# Tuning a minibinder against a thioesterase domain-containing protein

The binder covers a patch of β-strands and an adjoining loop on a thioesterase domain-containing protein, where hydrophobic side chains lie among charged, mostly basic ones.

Target (possibly one domain of the protein): MNGEELHYGVTALPELYKEWSATGMVANIGTRIVEVAYGKLVLEANMTAEAHGFPTSRGPIVHGGAIATIADEALASVAFTHAEEGETTVTADLKVDFLRPAKPGRLVARATLRHRTKRLAFCETTVEQGDGNIVAEARAVIAYVKA

Starting binder, 94 residues and helical: SAAARRILAAADDDPDDWETTLMLILHYDPIAEEFLRLFAESPDGPVIRGARSPREAGDRILAGLASGEVSPREMRAFVREFVARLRRSVEAAQ

A model of the two together, with the target as the first chain:
């Protein structure tokens, strides 16, 4: 149990997120870690109408692509909590079920590594807005590859 | 299908890693449904009796493997036979 909390993937992930937040997709979505543990991860992002919105007659909603992005980040990163030094993770497949429209604002992804096999992690996540309202569910097969 | 080809590729890549192949089978809903239908008729099939979804059934199989209620040796054989069945189905579609 204590070895799991000190596992490379768990301790390294917050430092990697600092680096990833400087540019690219992670910076664009604005994702940050709320909680990280061995096989469990909570991410959040503040989605804006300007950067992440999709117009509707009732006002902007968060674009499905932005929701899929935070879901993919959560799925690949929860798998990374099991990674050894010198490994990284890549998404082999991703399935997102969009359940409700999301308004601009805070989204929370709560990810779990459901099963780990030799080369793969089978991960799932919810994406929530406002006191546990689930706007999407997603799952993925994540592969461990050399970095 | 991409799912079937990924399962077959995993089985070919490491035949001794039947657990990865099983998890891939259970991951893709239409394939999982066929697997579970056949598994229900096997000797360890009672472990999934009354499951309300493919997800619940898969979870019971994994718990049974961990507890010994589902025989790892028998599951390995069952997965091997299912992969052979899946391969024939893919070949017939070409």
């Amino acid at each position: 149990m204590n070895g799991e909390e000190l596992h490379y993937g768990v301790t390294a992930l917050p430092e990697l997120y600092k680096e990833w937040s400087a540019t690219g997709m992670v910076a664009n979505i604005g994702t940050r870690i709320v909680e990280v543990a061995y096989g469990k991860l909570v991410l959040e992002a503040n989605m804006t109408a300007e950067a992440h919105g999709f117009p509707t007659s009732r006002g902007p909603i968060v674009h499905g692509g932005a929701i899929a992005t935070i879901a993919d980040e959560a799925l690949a990163s929860v798998a990374f909590t099991h990674a050894e030094e010198g490994e990284t993770t890549v998404t082999a497949d991703l399935k997102v079920d969009f359940l409700r429209p999301a308004k601009p604002g805070r989204l929370v992804a709560r990810a779990t590594l459901r099963h780990r096999t030799k080369r793969l992690a089978f991960c799932e996540t919810t994406v929530e807005q406002g006191d546990g309202n689930i706007v999407a569910e997603a799952r993925a097969v994540i592969a461990y590859v050399k970095a | 299908s991409a799912a079937a080809r990924r399962i077959l590729a995993a089985a070919d890549d490491d035949p001794d890693d039947w657990e990865t192949t099983l998890m891939l089978i259970l991951h893709y809903d239409p394939i999982a449904e066929e697997f579970l239908r056949l598994f229900a008729e096997s000797p360890d099939g009672p472990v999934i009796r009354g499951a309300r979804s493919p997800r619940e059934a898969g979870d019971r199989i994994l718990a049974g493997l961990a507890s010994g209620e589902v025989s790892p040796r028998e599951m390995r054989a069952f997965v091997r036979e299912f992969v052979a069945r899946l391969r024939r189905s893919v070949e017939a579609a070409q």

All structures and binding changes here come from computation, not measurement. Each mutant is built on the current lead, initially the starting binder, and compared with it. Substitutions are always in the binder.

## L24K

Leu24, in helix 2, packs against the target's Leu120, Phe122 and Val141. With L24K, predicted binding deteriorates sharply. No reliable pose emerges, probably because a charge is costly to bury in this hydrophobic patch.

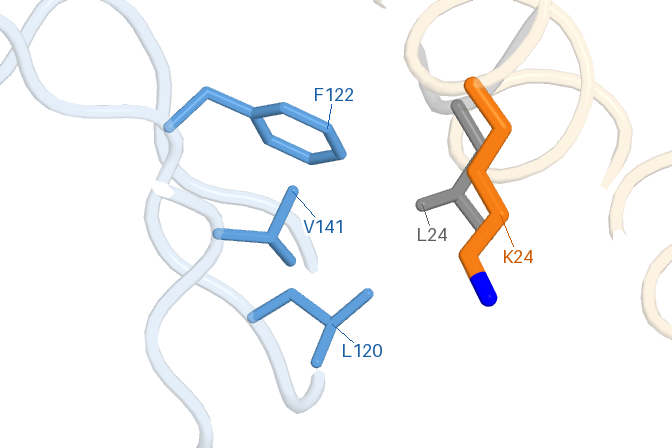
L24K beside Leu120, Phe122 and Val141, with the old side chain gray, the new one orange and target residues blue. Each close-up shows one of several predicted models, with close polar atoms joined by dashes; the description keeps to bonds found in a majority of the models.

## Y28W and D29R

Loop residue Tyr28 hydrogen-bonds to and packs against target Asp93, while Asp29 in helix 3 pairs with target Arg139. After both substitutions, predicted affinity decreases. Trp28 only grazes Asp93, Arg29 finds no steady partner, and binder Arg6 loses its salt bridge to Asp93. The weakened network around Asp93 may be responsible.

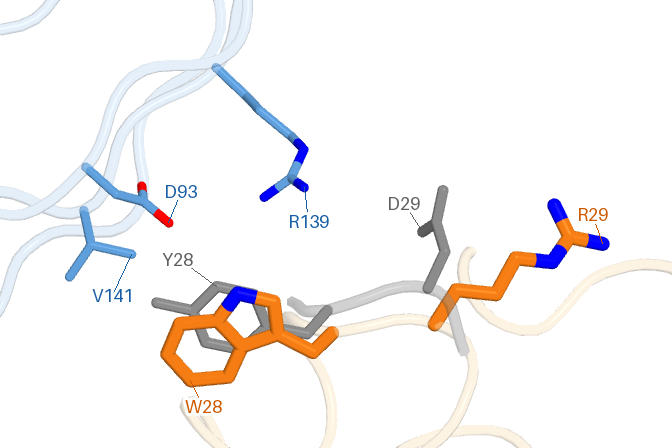
Y28W and D29R with target Asp93, Arg139 and Val141.

## D17K and D59E

Loop residue Asp17 brushes target Lys118, and Asp59 in helix 5 forms a salt bridge with target Arg114. With this pair, affinity is expected to fall steeply. The pose is uncertain. Lys17 may be repelled by the basic target loop, but neither substitution is isolated.

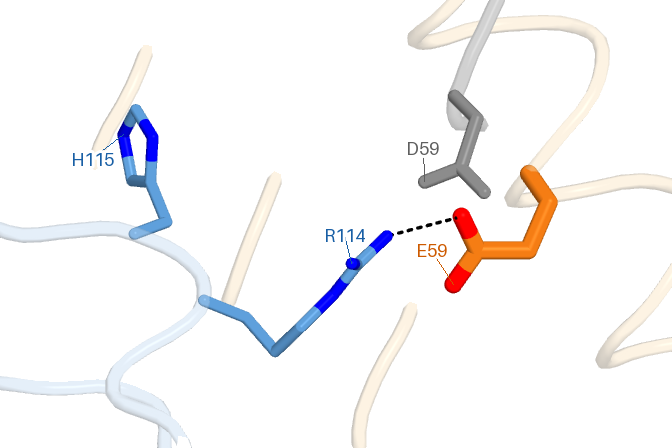
D59E with target Arg114 and His115.

## E19K and D59S

Glu19 in helix 2 barely reaches target Thr117, and Asp59 pairs with Arg114. The binding prediction is weaker than for the current lead. There is no dependable pose, though removing acids opposite a basic surface is plausibly unfavorable.

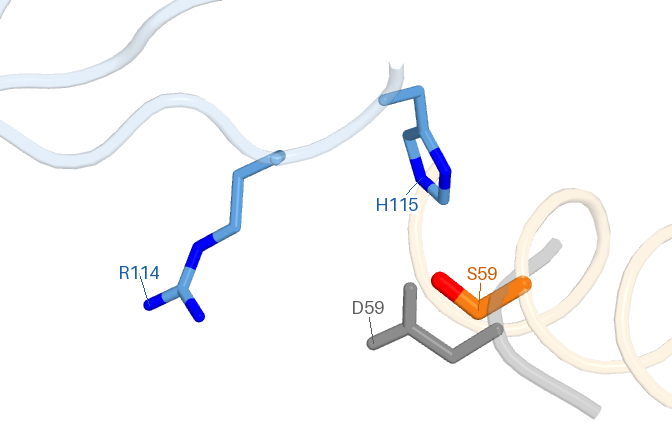
D59S with target Arg114 and His115.

## D13N and D29E

Asp13 in helix 1 and Asp29 form salt bridges with target Arg119 and Arg139, respectively. This mutant is predicted to associate about as readily as the current lead, which stays. Asn13 hydrogen-bonds to Arg119, perhaps compensating for the lost charge, while Glu29 makes no steady contact.

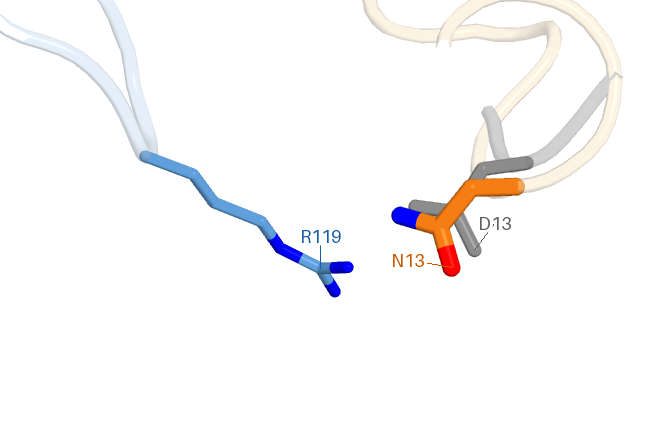
D13N with target Arg119.

## D29T

This changes only Asp29, the partner of target Arg139. When D29T is modeled, the complex is essentially unaffected, and the lead stays. Thr29 hardly touches Arg139, suggesting again that this salt bridge is dispensable.

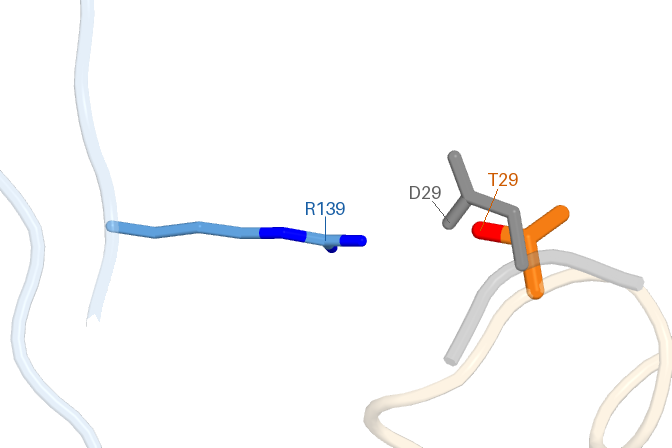
D29T with target Arg139.

## R6I and L62Y

Arg6 in helix 1 packs on target Ala92, hydrogen-bonds to its backbone and pairs with Asp93. Leu62 in helix 5 rests on target His115. For this mutant, predicted binding deteriorates, with no trustworthy pose. Isoleucine cannot reproduce arginine's polar contacts, although the bulkier Tyr62 could also contribute.

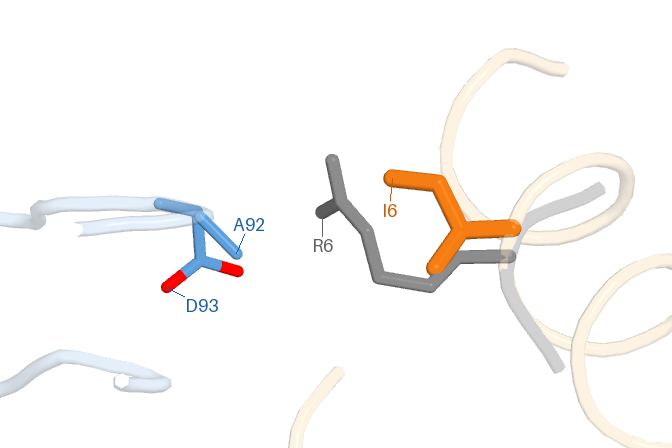
R6I with target Ala92 and Asp93.

## R6I and R55Q

Besides Arg6, which engages Ala92 and Asp93, this changes Arg55 in helix 5. It pairs with target Glu124 and packs against Arg114 despite their like charges. Computed affinity decreases, and the pose is unresolved. Any relief of repulsion seems insufficient to offset removing both arginines' salt bridges.

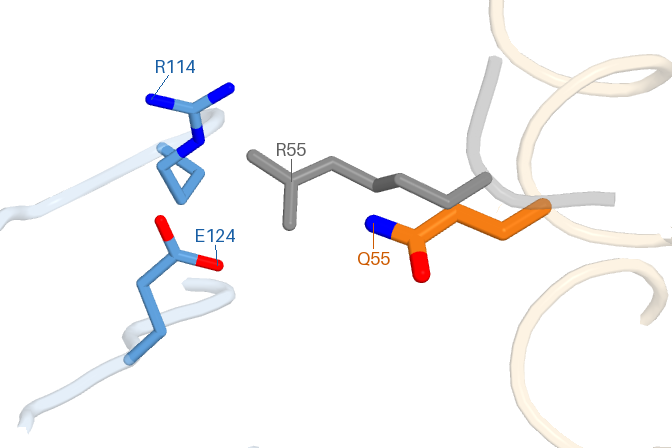
R55Q with target Arg114 and Glu124.

## Y28R and D29E

Tyr28 contacts target Asp93, and Asp29 pairs with Arg139. With these substitutions, affinity is expected to drop. No convincing pose is found. Since D29E was tolerated alongside D13N, suspicion falls on replacing Tyr28, even though arginine could in principle pair with Asp93.

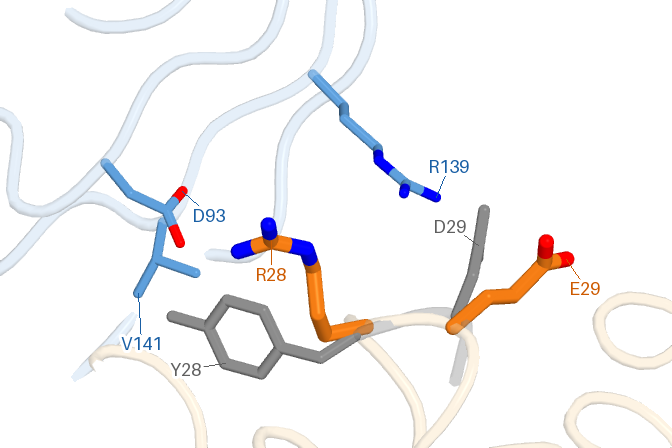
Y28R and D29E with target Asp93, Arg139 and Val141.

## D14N and L24E

Loop residue Asp14 forms a salt bridge with target Lys118, and Leu24 sits on the hydrophobic patch. Predicted binding is far weaker than the current lead's, with no reliable pose. As with L24K, burying a charge is the likely problem, though D14N may add to it.

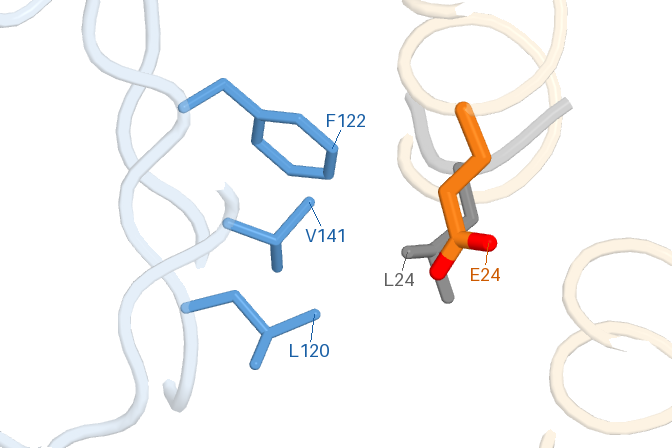
L24E with target Leu120, Phe122 and Val141.

## D14I and D59E

Asp14 and Asp59 pair with target Lys118 and Arg114, respectively. In the prediction, this mutant associates less readily than the current lead. Glu59 keeps its salt bridge, but Ile14 packs on Arg119 instead of pairing with Lys118. Binder Asp13 also loses its bridge to Arg119, and Arg55 stops packing on Arg114. Disturbed charge pairing probably explains the decline.

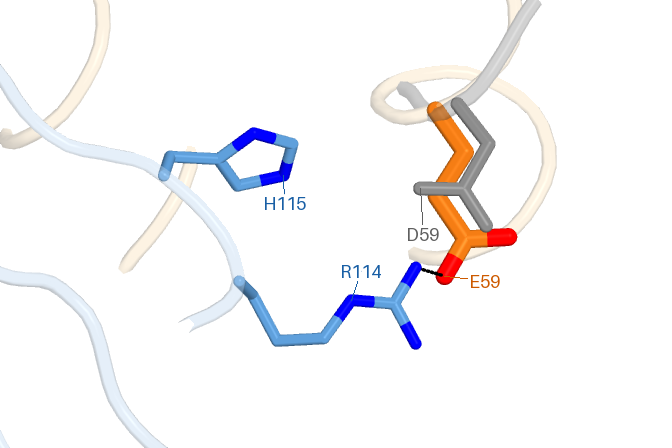
D59E with target Arg114 and His115.

## M23G

Met23 in helix 2 packs against target His115, Thr117 and Phe122. When M23G is modeled, the complex is stabilized, and this becomes the current lead. Gly23 only skims His115 and Phe122, and binder Arg55 now sits near the like-charged Arg139. These contacts don't explain the gain, though methionine may have crowded the interface.

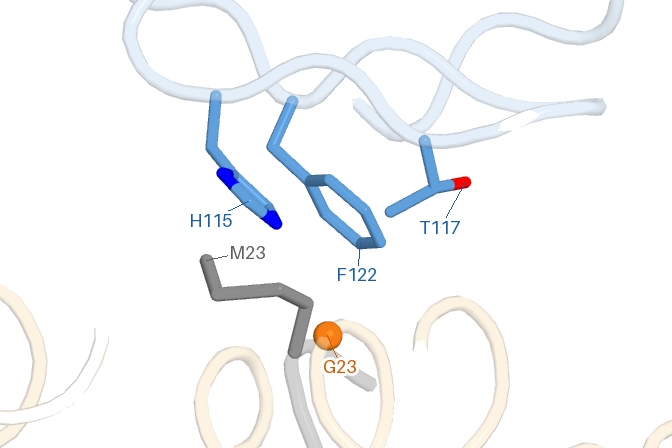
M23G with target His115, Thr117 and Phe122.

## H27Y and R49A

His27 in helix 2 packs on target Phe122, Arg139 and Val141, while loop residue Arg49 has no steady contact. Predicted binding improves, and both substitutions carry forward. Tyr27 keeps that packing, extends it to Asp93 and Ala140, and hydrogen-bonds to Asp93 and the Arg139 backbone. Ala49 stays out of contact. The longer, hydroxyl-tipped ring is the likelier cause, but it is not tested alone.

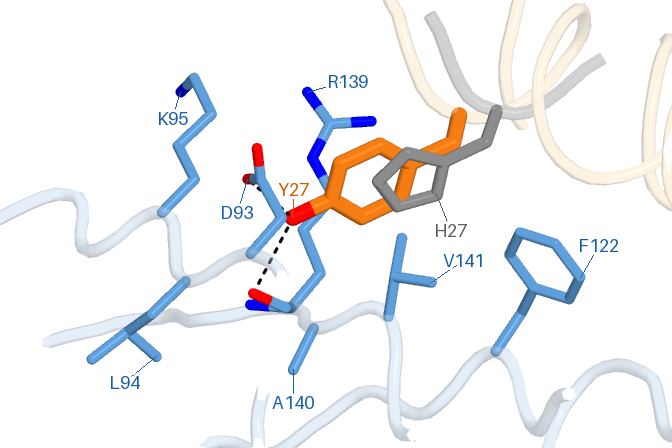
H27Y with target Asp93, Phe122, Arg139, Ala140 and Val141.

## R6N

In the current lead, Arg6 forms a salt bridge with target Asp93. As a result of R6N, predicted affinity decreases. Asn6 makes no steady contact, and binder Tyr28 also lets go of Asp93. Arginine's reach and charge apparently support this whole cluster, consistent with both R6I mutants.

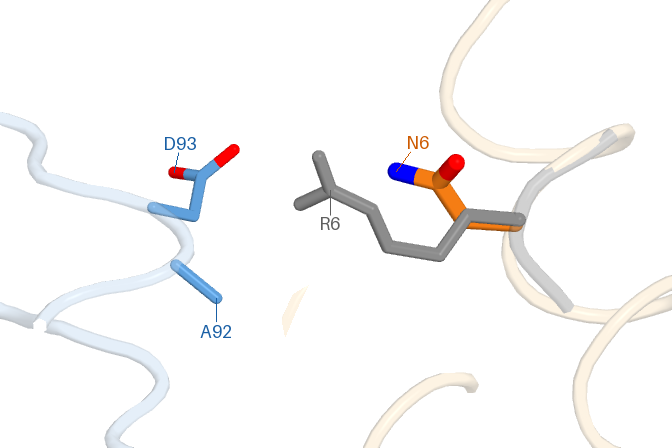
R6N with target Ala92 and Asp93.

## A9R and D13E

In helix 1, Ala9 has no steady target contact and Asp13 pairs with Arg119. With both substitutions, affinity is expected to increase, and the pair joins the current lead. Arg9 finds no steady target partner, while Glu13 retains the salt bridge. Better reach or a more stable helix might help, but the contacts don't settle it.

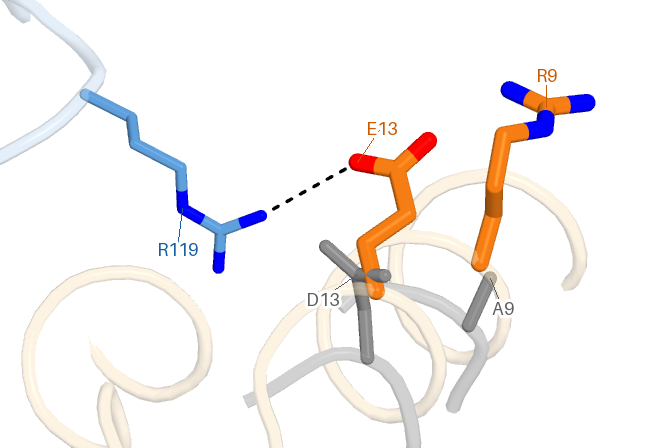
D13E and A9R with target Arg119.

## L24I

Leu24 still packs on target Leu120, Phe122 and Val141. With its isomer, computed binding is much weaker than the current lead's. Ile24 keeps only Phe122, while binder Arg6 and Asp17 stop packing on Ala92 and Arg119, respectively. Branching next to the backbone probably alters how the binder seats.

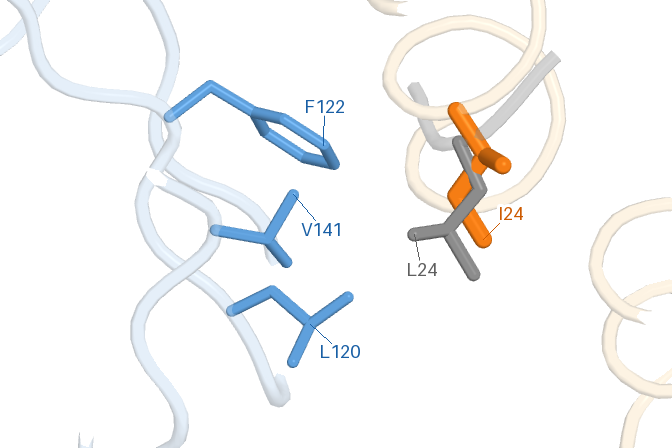
L24I with target Leu120, Phe122 and Val141.

## L24V

Here a smaller side chain replaces Leu24 on the same patch. The mutant is predicted to associate less readily than the current lead. Val24 likewise keeps only Phe122, with the same losses at Arg6 and Asp17. Both results suggest that leucine's shape matters, though the contacts don't explain why valine suffers less.

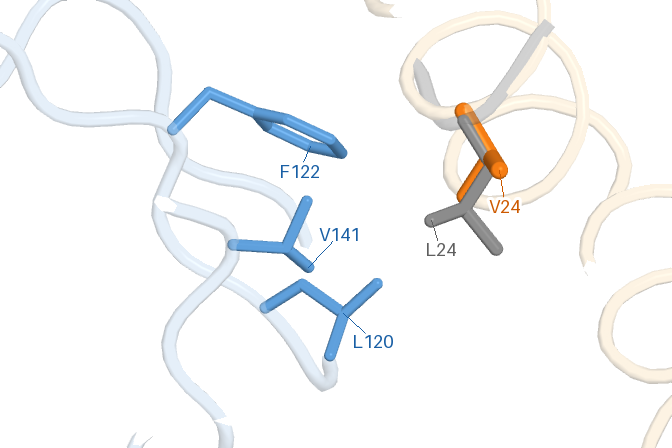
L24V with target Leu120, Phe122 and Val141.

## D17W

In the current lead, Asp17 packs against target Lys118 and Arg119 and forms a salt bridge with the latter. When D17W is modeled, the complex is strongly destabilized, leaving no credible pose. A bulky neutral ring probably fits poorly where a small acid complemented the basic loop.

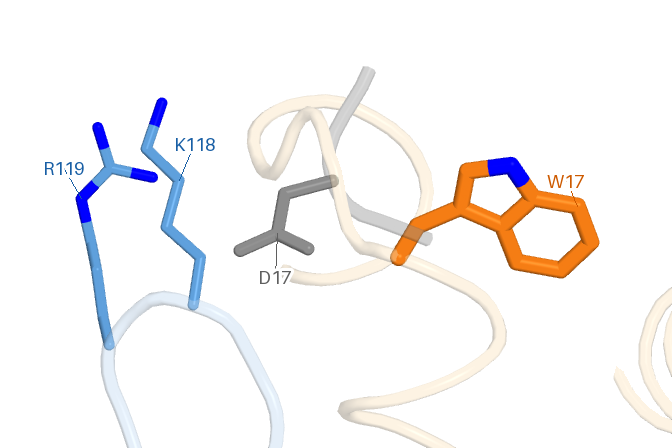
D17W with target Lys118 and Arg119.

## The best design and what the target wants

The best design carries A9R, D13E, M23G, H27Y and R49A. It has a confidently modeled interface and is predicted to bind far better than the starting binder.

Sequence: SAAARRILRAADEDPDDWETTLGLILYYDPIAEEFLRLFAESPDGPVIAGARSPREAGDRILAGLASGEVSPREMRAFVREFVARLRRSVEAAQ

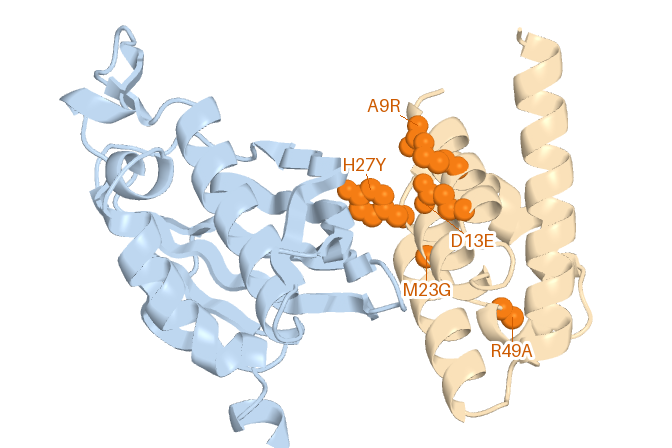
The final complex, with the target pale blue, the binder pale orange and side chains that differ from the start as orange spheres.

At the center, the predictions favor leucine at binder position 24, against target Leu120, Phe122 and Val141. Avoid charged or β-branched replacements. Next to it, glycine is preferred over methionine at 23, and tyrosine appears well suited to 27, where it combines packing with hydrogen bonding. Keep Arg6 and probably Tyr28, which join Tyr27 around target Asp93.

The basic rim appears to favor binder acids: Glu13 and Asp17 for Arg119, Asp14 for Lys118, and Asp59 for Arg114. Most of that evidence comes from paired substitutions, as does the case for keeping Arg55 and Leu62. Neutral asparagine seems tolerable at 13, and position 29 can give up its salt bridge. Avoid tryptophan at 17, and be wary of adding positive charge opposite the target's Lys118–Arg119 loop.